# Fitting an antibody to a helical patch of mixed chemistry

A surface that mixes charged and greasy side chains poses a double problem: a binder must cover the hydrophobic parts without stranding polar groups away from water. The target here, a mobile element protein from Caballeronia sordidicola, presented such a surface, mostly on helices.

Target sequence: MGTYRDLQLLVKRTHDRVMQSCWIADVKAKNGLPMRSSRRSGPRVKPCPDEWRPVIEDAMRKLGWM

Starting antibody Fv: VH: EVQLVESGGGLVQPGGSLRLSCAASGFSLYSDYTHWVRQAPGKGLEWVARIYPGAKIIRYADSVKGRFTISADTSKNTAYLQMNSLRAEDTAVYYCAKESTSSISSDLDVWGQGTLVTVSS VL: DIQMTQSPSSLSASVGDRVTITCRASQDISLLGLIFLAWYQQKPGKAPKLLIYWADKLQSGVPSRFSGSGSGTDFTLTISSLQPEDFATYYCQQTGPALYTFGQGTKVEIK

Structures and outcomes alike were computed, with each verdict resting on a predicted interface rather than an experiment. Residues are numbered sequentially along each chain, not by an antibody scheme.

Initially, the light chain lay mainly over target D6, L10, R13 and K62, while the heavy chain reached target T14 through D16, E51, W52 and V55. Each step edited the current lead, the best design so far, and was compared with it.

## 1. Heavy-chain Y52F and light-chain F36Y

Heavy-chain Y52, which hydrogen-bonded to the target E51 backbone and touched target V55, lost its hydroxyl. Light-chain F36, lying against target R13 and T14, gained one. The pair came out behind in the prediction and was dropped. No reliable pose emerged, so neither edit could be singled out.

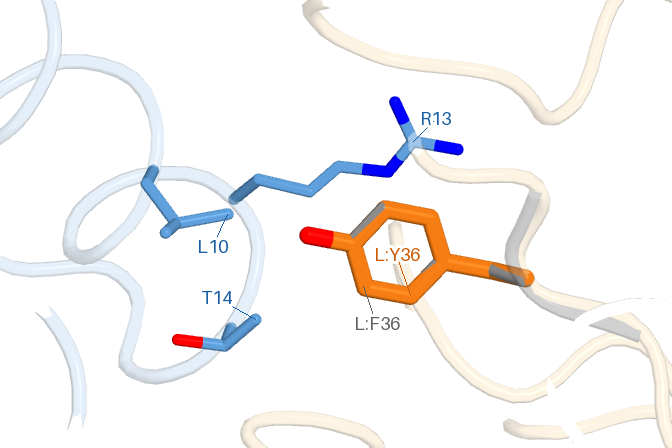
Light-chain F36Y overlaid on the earlier pose, with the old side chain gray, the new one orange, and target L10, R13 and T14 blue. In every panel, a dashed line is a polar contact in that particular model; a bond that most other predictions lack is treated as absent in the text.

## 2. Heavy-chain Y52P and light-chain G96L

Proline replaced heavy-chain Y52 beside target E51 and V55, and leucine replaced light-chain G96, which grazed target R13. Predicted binding was weaker, and the current lead stayed. The variant could not be placed confidently. Adding proline and removing glycine both restrict a backbone, so either loop may have been distorted.

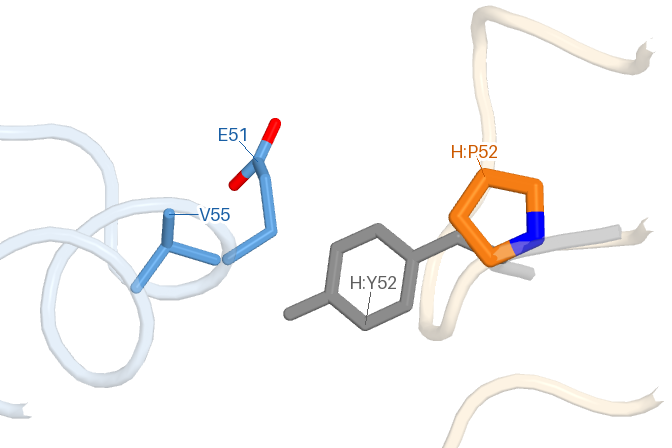
Heavy-chain Y52P overlaid on the earlier pose, near target E51 and V55.

## 3. Light-chain S30N and F36Q

Light-chain S30 hydrogen-bonded through its backbone to target R13, and light-chain F36 rested against target R13 and T14. Giving both positions amide side chains underperformed in silico and was not kept. The pose was uncertain; losing the aromatic face was one possible cause.

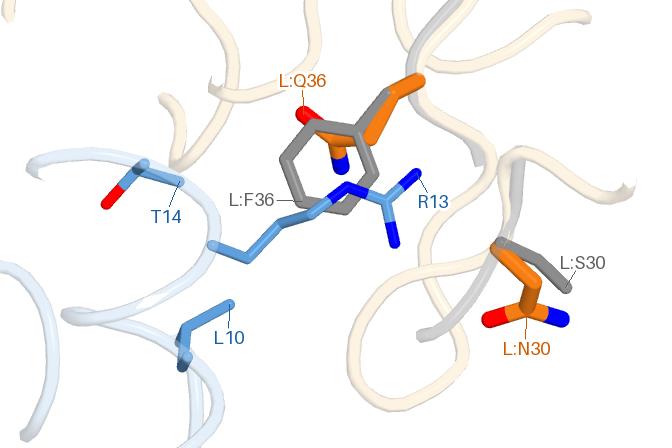
Light-chain S30N and F36Q overlaid on the earlier pose, near target L10, R13 and T14.

## 4. Heavy-chain Y33F and light-chain L32Y

These edits removed the hydroxyl from heavy-chain Y33, which touched target H15, and enlarged light-chain L32, which touched target D6. The variant scored below the current lead and was discarded. Without a dependable pose, contacts could not explain why.

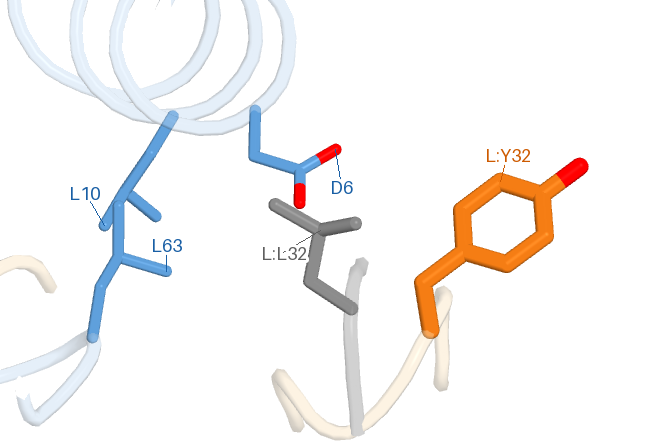
Light-chain L32Y overlaid on the earlier pose, near target D6, L10 and L63.

## 5. Heavy-chain T101S

Heavy-chain T101, which had no consistent target contact, lost a methyl group. The edit was predicted to be tolerated, leaving the current lead in place. The serine only brushed target D58, suggesting that the methyl mattered little.

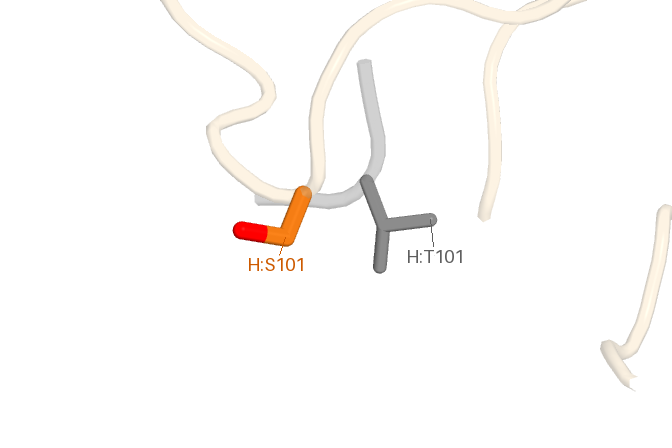
Heavy-chain T101S, with no target residue near enough to draw.

## 6. Heavy-chain A55L

Heavy-chain A55 in CDR-H2, which touched target W52, became leucine. The variant came out far ahead in the prediction and became the current lead.

Leucine reached target E51 as well as W52, probably covering nonpolar surface that alanine was too short to bury. Elsewhere, heavy-chain R50 gained a salt bridge to target D16 and light-chain L31 met target L9, while light-chain I29 and S30 lost their backbone hydrogen bonds to target R13. The whole Fv seemed to have settled differently.

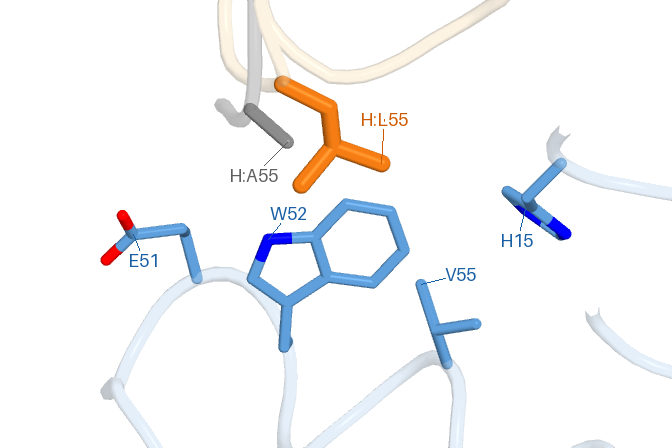
Heavy-chain A55L among target H15, E51, W52 and V55.

## 7. Heavy-chain D32Y and T101S

Neither heavy-chain D32 nor T101 contacted the target consistently. Replacing them with tyrosine and serine was predicted to be advantageous, and both edits joined the current lead.

The tyrosine made no lasting contact, and the serine merely grazed target D58. However, heavy-chain Y33 gained a hydrogen bond to the target T14 backbone, while heavy-chain S103 met target V55 and bonded through its backbone to target H15. The benefit may have come from repositioning these neighbours. T101S alone had been neutral, but in an earlier design, so credit remained unassigned.

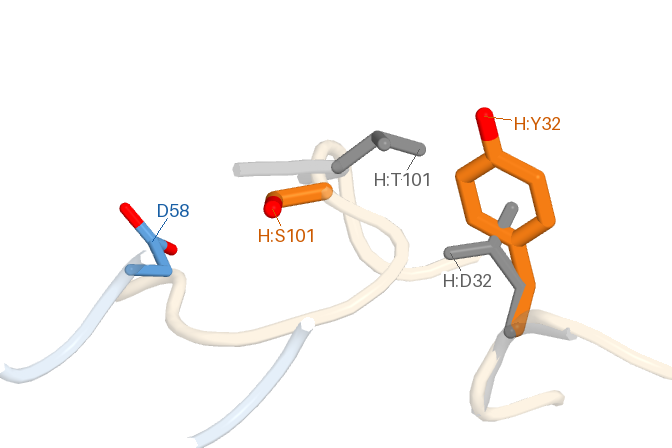
Heavy-chain D32Y and T101S with target D58.

## 8. Light-chain L34V

Light-chain L34, by now spanning target L10 and K62, was shortened to valine. Predicted binding weakened, so leucine stayed. Valine touched target K62 but no longer L10, apparently lacking the reach to bridge both helices. Heavy-chain Y33 and I104 also lost their hydrogen bonds to target T14 and D58, respectively.

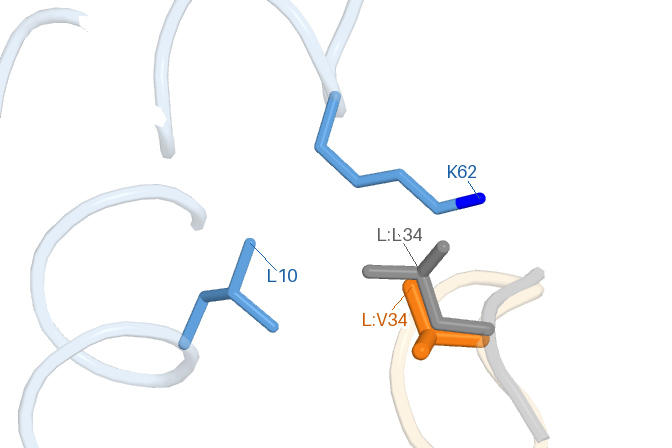
Light-chain L34V with target L10 and K62.

## 9. Light-chain F36L

Leucine replaced light-chain F36, whose ring lay against target R13 and T14. This single edit scored far below the current lead and was rejected. No trustworthy pose remained. A flat ring may suit the arginine better than a branched chain does, although the tyrosine variant in step 1 left open whether any other ring would serve.

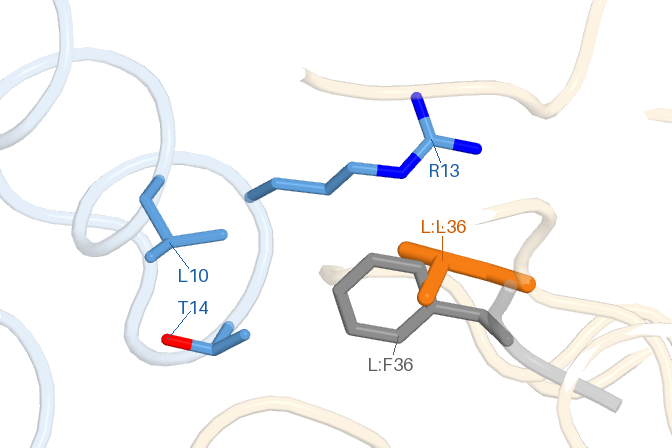
Light-chain F36L with target L10, R13 and T14.

## 10. Heavy-chain L55W

Heavy-chain L55, nestled against target E51 and W52, grew to tryptophan. The edit was predicted to be severely damaging, and leucine was retained.

Tryptophan kept both partners, added target R17, W23 and P49, and hydrogen-bonded to target E51. Yet heavy-chain Y33 lost its bond to target T14, and heavy-chain I57 and S103 lost contacts with target H15. The bulky ring probably forced a less favorable seating: touching more of the target did not mean fitting it better.

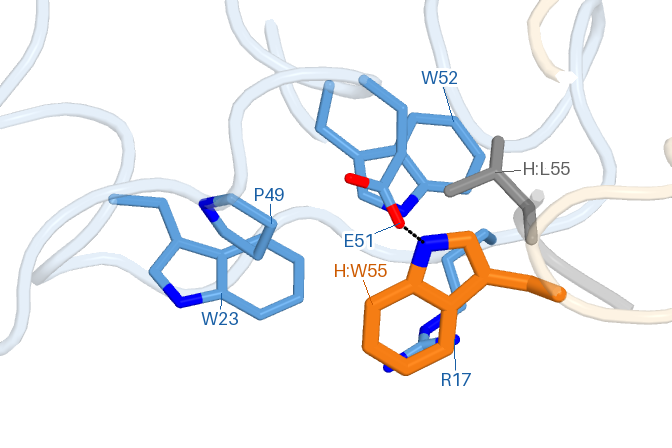
Heavy-chain L55W, with the old binder overlaid on the new pose, near target R17, W23, P49, E51 and W52.

## 11. Heavy-chain S102R and S103I

Heavy-chain S102 had no regular partner. Heavy-chain S103 touched target V55 and hydrogen-bonded to target D58 and, through its backbone, H15. Together the replacements underperformed in silico and were dropped.

Arginine found no stable contact. Isoleucine kept the backbone bond and reached target P54, but lost the bond to target D58; heavy-chain Y33 switched its hydrogen bond from target T14 to H15. Added bulk or charge could have been responsible.

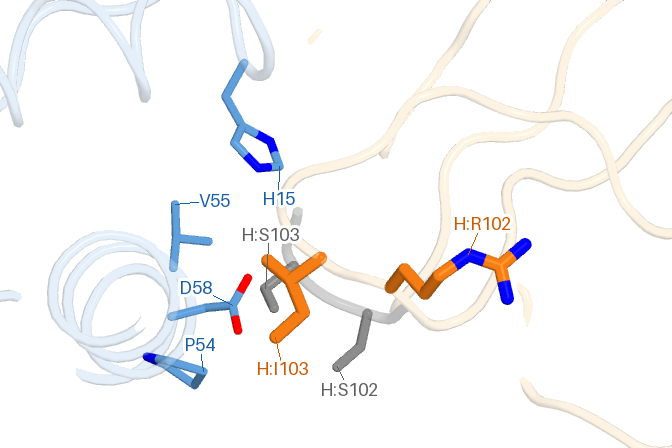
Heavy-chain S102R and S103I with target H15, P54, V55 and D58.

## 12. Light-chain L34V and A98L

Light-chain L34, between target L10 and K62, was shortened again, while light-chain A98, which lacked a steady contact, was enlarged. The pair came out behind in the prediction and was set aside. Valine again missed target L10, the new leucine found no partner, and heavy-chain R50 lost its salt bridge. As step 8 suggested, the shortening alone could have sufficed.

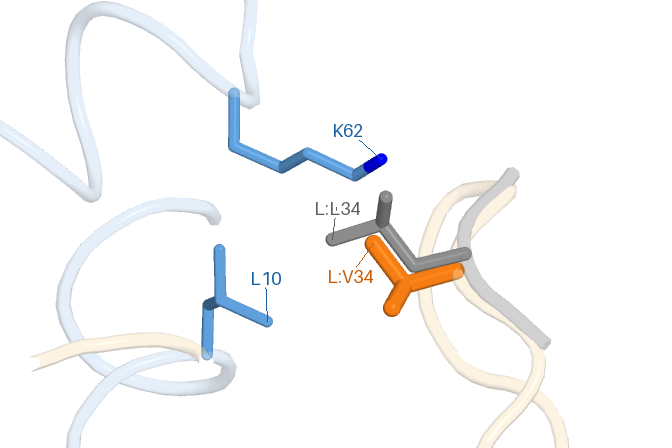
Light-chain L34V beside target L10 and K62.

## 13. Heavy-chain S103A

This edit removed the hydroxyl from heavy-chain S103, which contacted target H15, V55 and D58. Predicted binding was about the same, and the current lead stood. Alanine kept the backbone bond to target H15 and still touched target D58, but lost the hydrogen bond there and the contact with target V55. That bond was apparently dispensable, perhaps because water could replace it, making its loss an unlikely explanation for step 11.

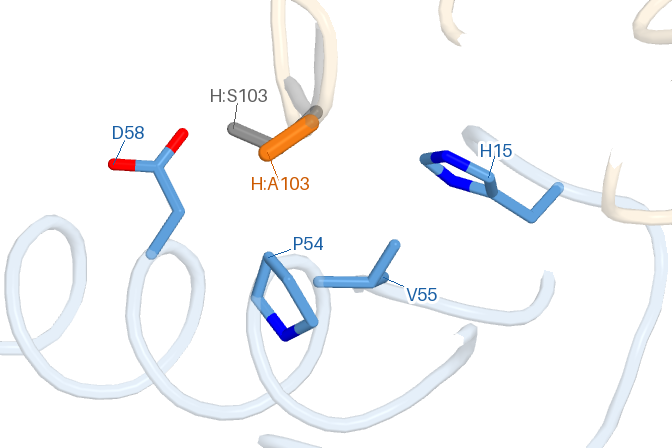
Heavy-chain S103A with target H15, P54, V55 and D58.

## 14. Heavy-chain Y33E

Glutamate replaced heavy-chain Y33, which leaned on target H15 and bonded to the target T14 backbone. The variant scored below the current lead and was not kept. Glutamate only skimmed target T14, and heavy-chain R50 lost its bonds to target T14 and D16. Removing the ring, or adding negative charge near the acidic target D16, may have unsettled this network.

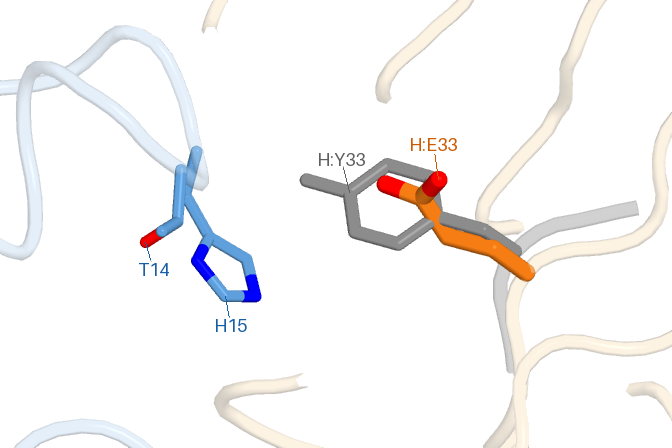
Heavy-chain Y33E with target T14 and H15.

## 15. Heavy-chain Y52G

Heavy-chain Y52, which by this stage had no persistent target contact, became glycine. Predicted binding was far weaker, so tyrosine stayed. Glycine made no steady contact either, but heavy-chain Y33 and R50 lost their bonds to the target T14 backbone, and the latter's salt bridge to target D16 broke. The tyrosine probably braced these neighbours, whereas glycine loosened the loop.

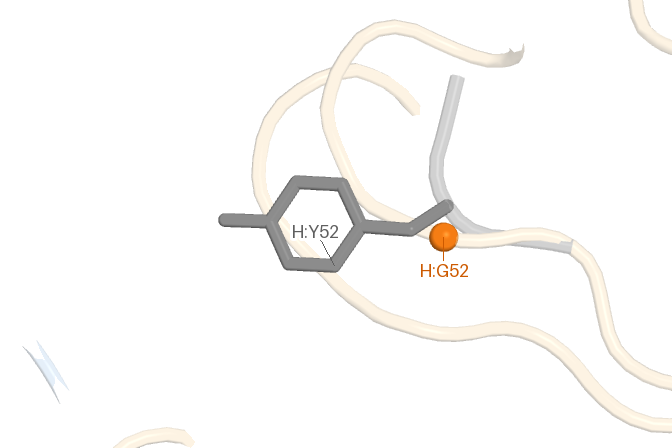
Heavy-chain Y52G, with the old binder overlaid on the new pose and no target residue near enough to draw.

## 16. Heavy-chain G54R and light-chain P97L

Heavy-chain G54 lightly touched target E51, and light-chain P97 rested on target R13. Their joint replacement was predicted to be damaging and was not adopted. Arginine lay against target E51 and leucine still met target R13, but heavy-chain I57 left target W52 and light-chain F36 left target R13. Either edit may have reshaped its loop.

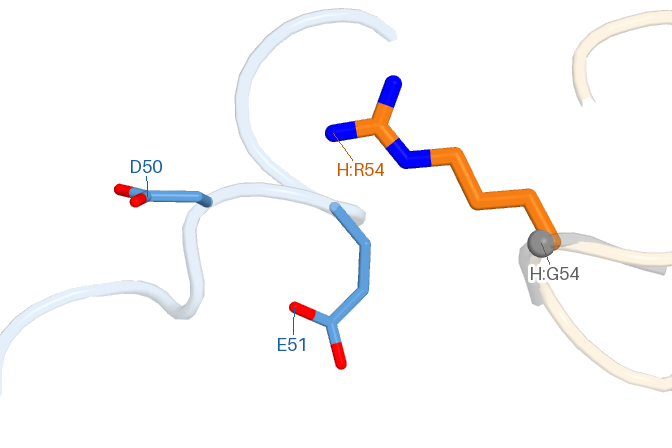
Heavy-chain G54R with target D50 and E51.

## The resulting design and what the target wanted

The best design came from step 7, carried heavy-chain D32Y, A55L and T101S, and scored far above the start. Its predicted interface was moderately confident.

Final sequence: VH: EVQLVESGGGLVQPGGSLRLSCAASGFSLYSYYTHWVRQAPGKGLEWVARIYPGLKIIRYADSVKGRFTISADTSKNTAYLQMNSLRAEDTAVYYCAKESSSSISSDLDVWGQGTLVTVSS VL: DIQMTQSPSSLSASVGDRVTITCRASQDISLLGLIFLAWYQQKPGKAPKLLIYWADKLQSGVPSRFSGSGSGTDFTLTISSLQPEDFATYYCQQTGPALYTFGQGTKVEIK

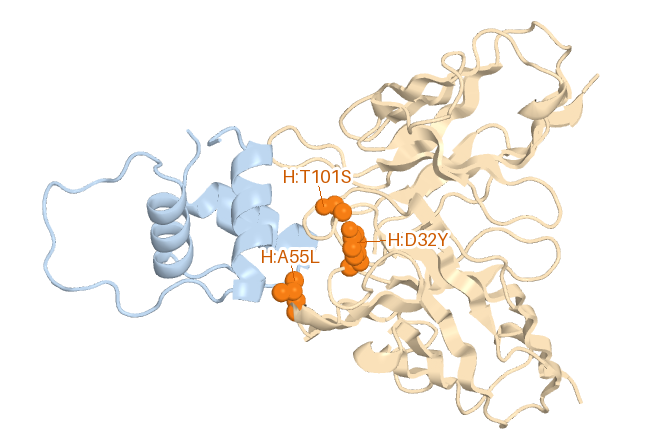
The final complex, with the target pale blue, the binder pale orange, and side chains changed from the start as orange spheres.

The predictions favored closely sized hydrophobic side chains: leucine at heavy-chain 55 against target E51 and W52, leucine at light-chain 34 across target L10 and K62, and phenylalanine at light-chain 36 on target R13 and T14. Heavy-chain I104 and light-chain L31 also covered the helices but went untested.

For polar recognition, they favored heavy-chain Y33 and R50 holding the target T14 backbone, with heavy-chain R50 and R59 pairing with target D16. Serine or alanine served at heavy-chain 103, and heavy-chain Y52 appeared to provide support. The changes to avoid were overfilling heavy-chain 55, shortening light-chain 34, and stripping the rings from light-chain 36 or heavy-chain 33 and 52, even where a ring made no steady contact itself.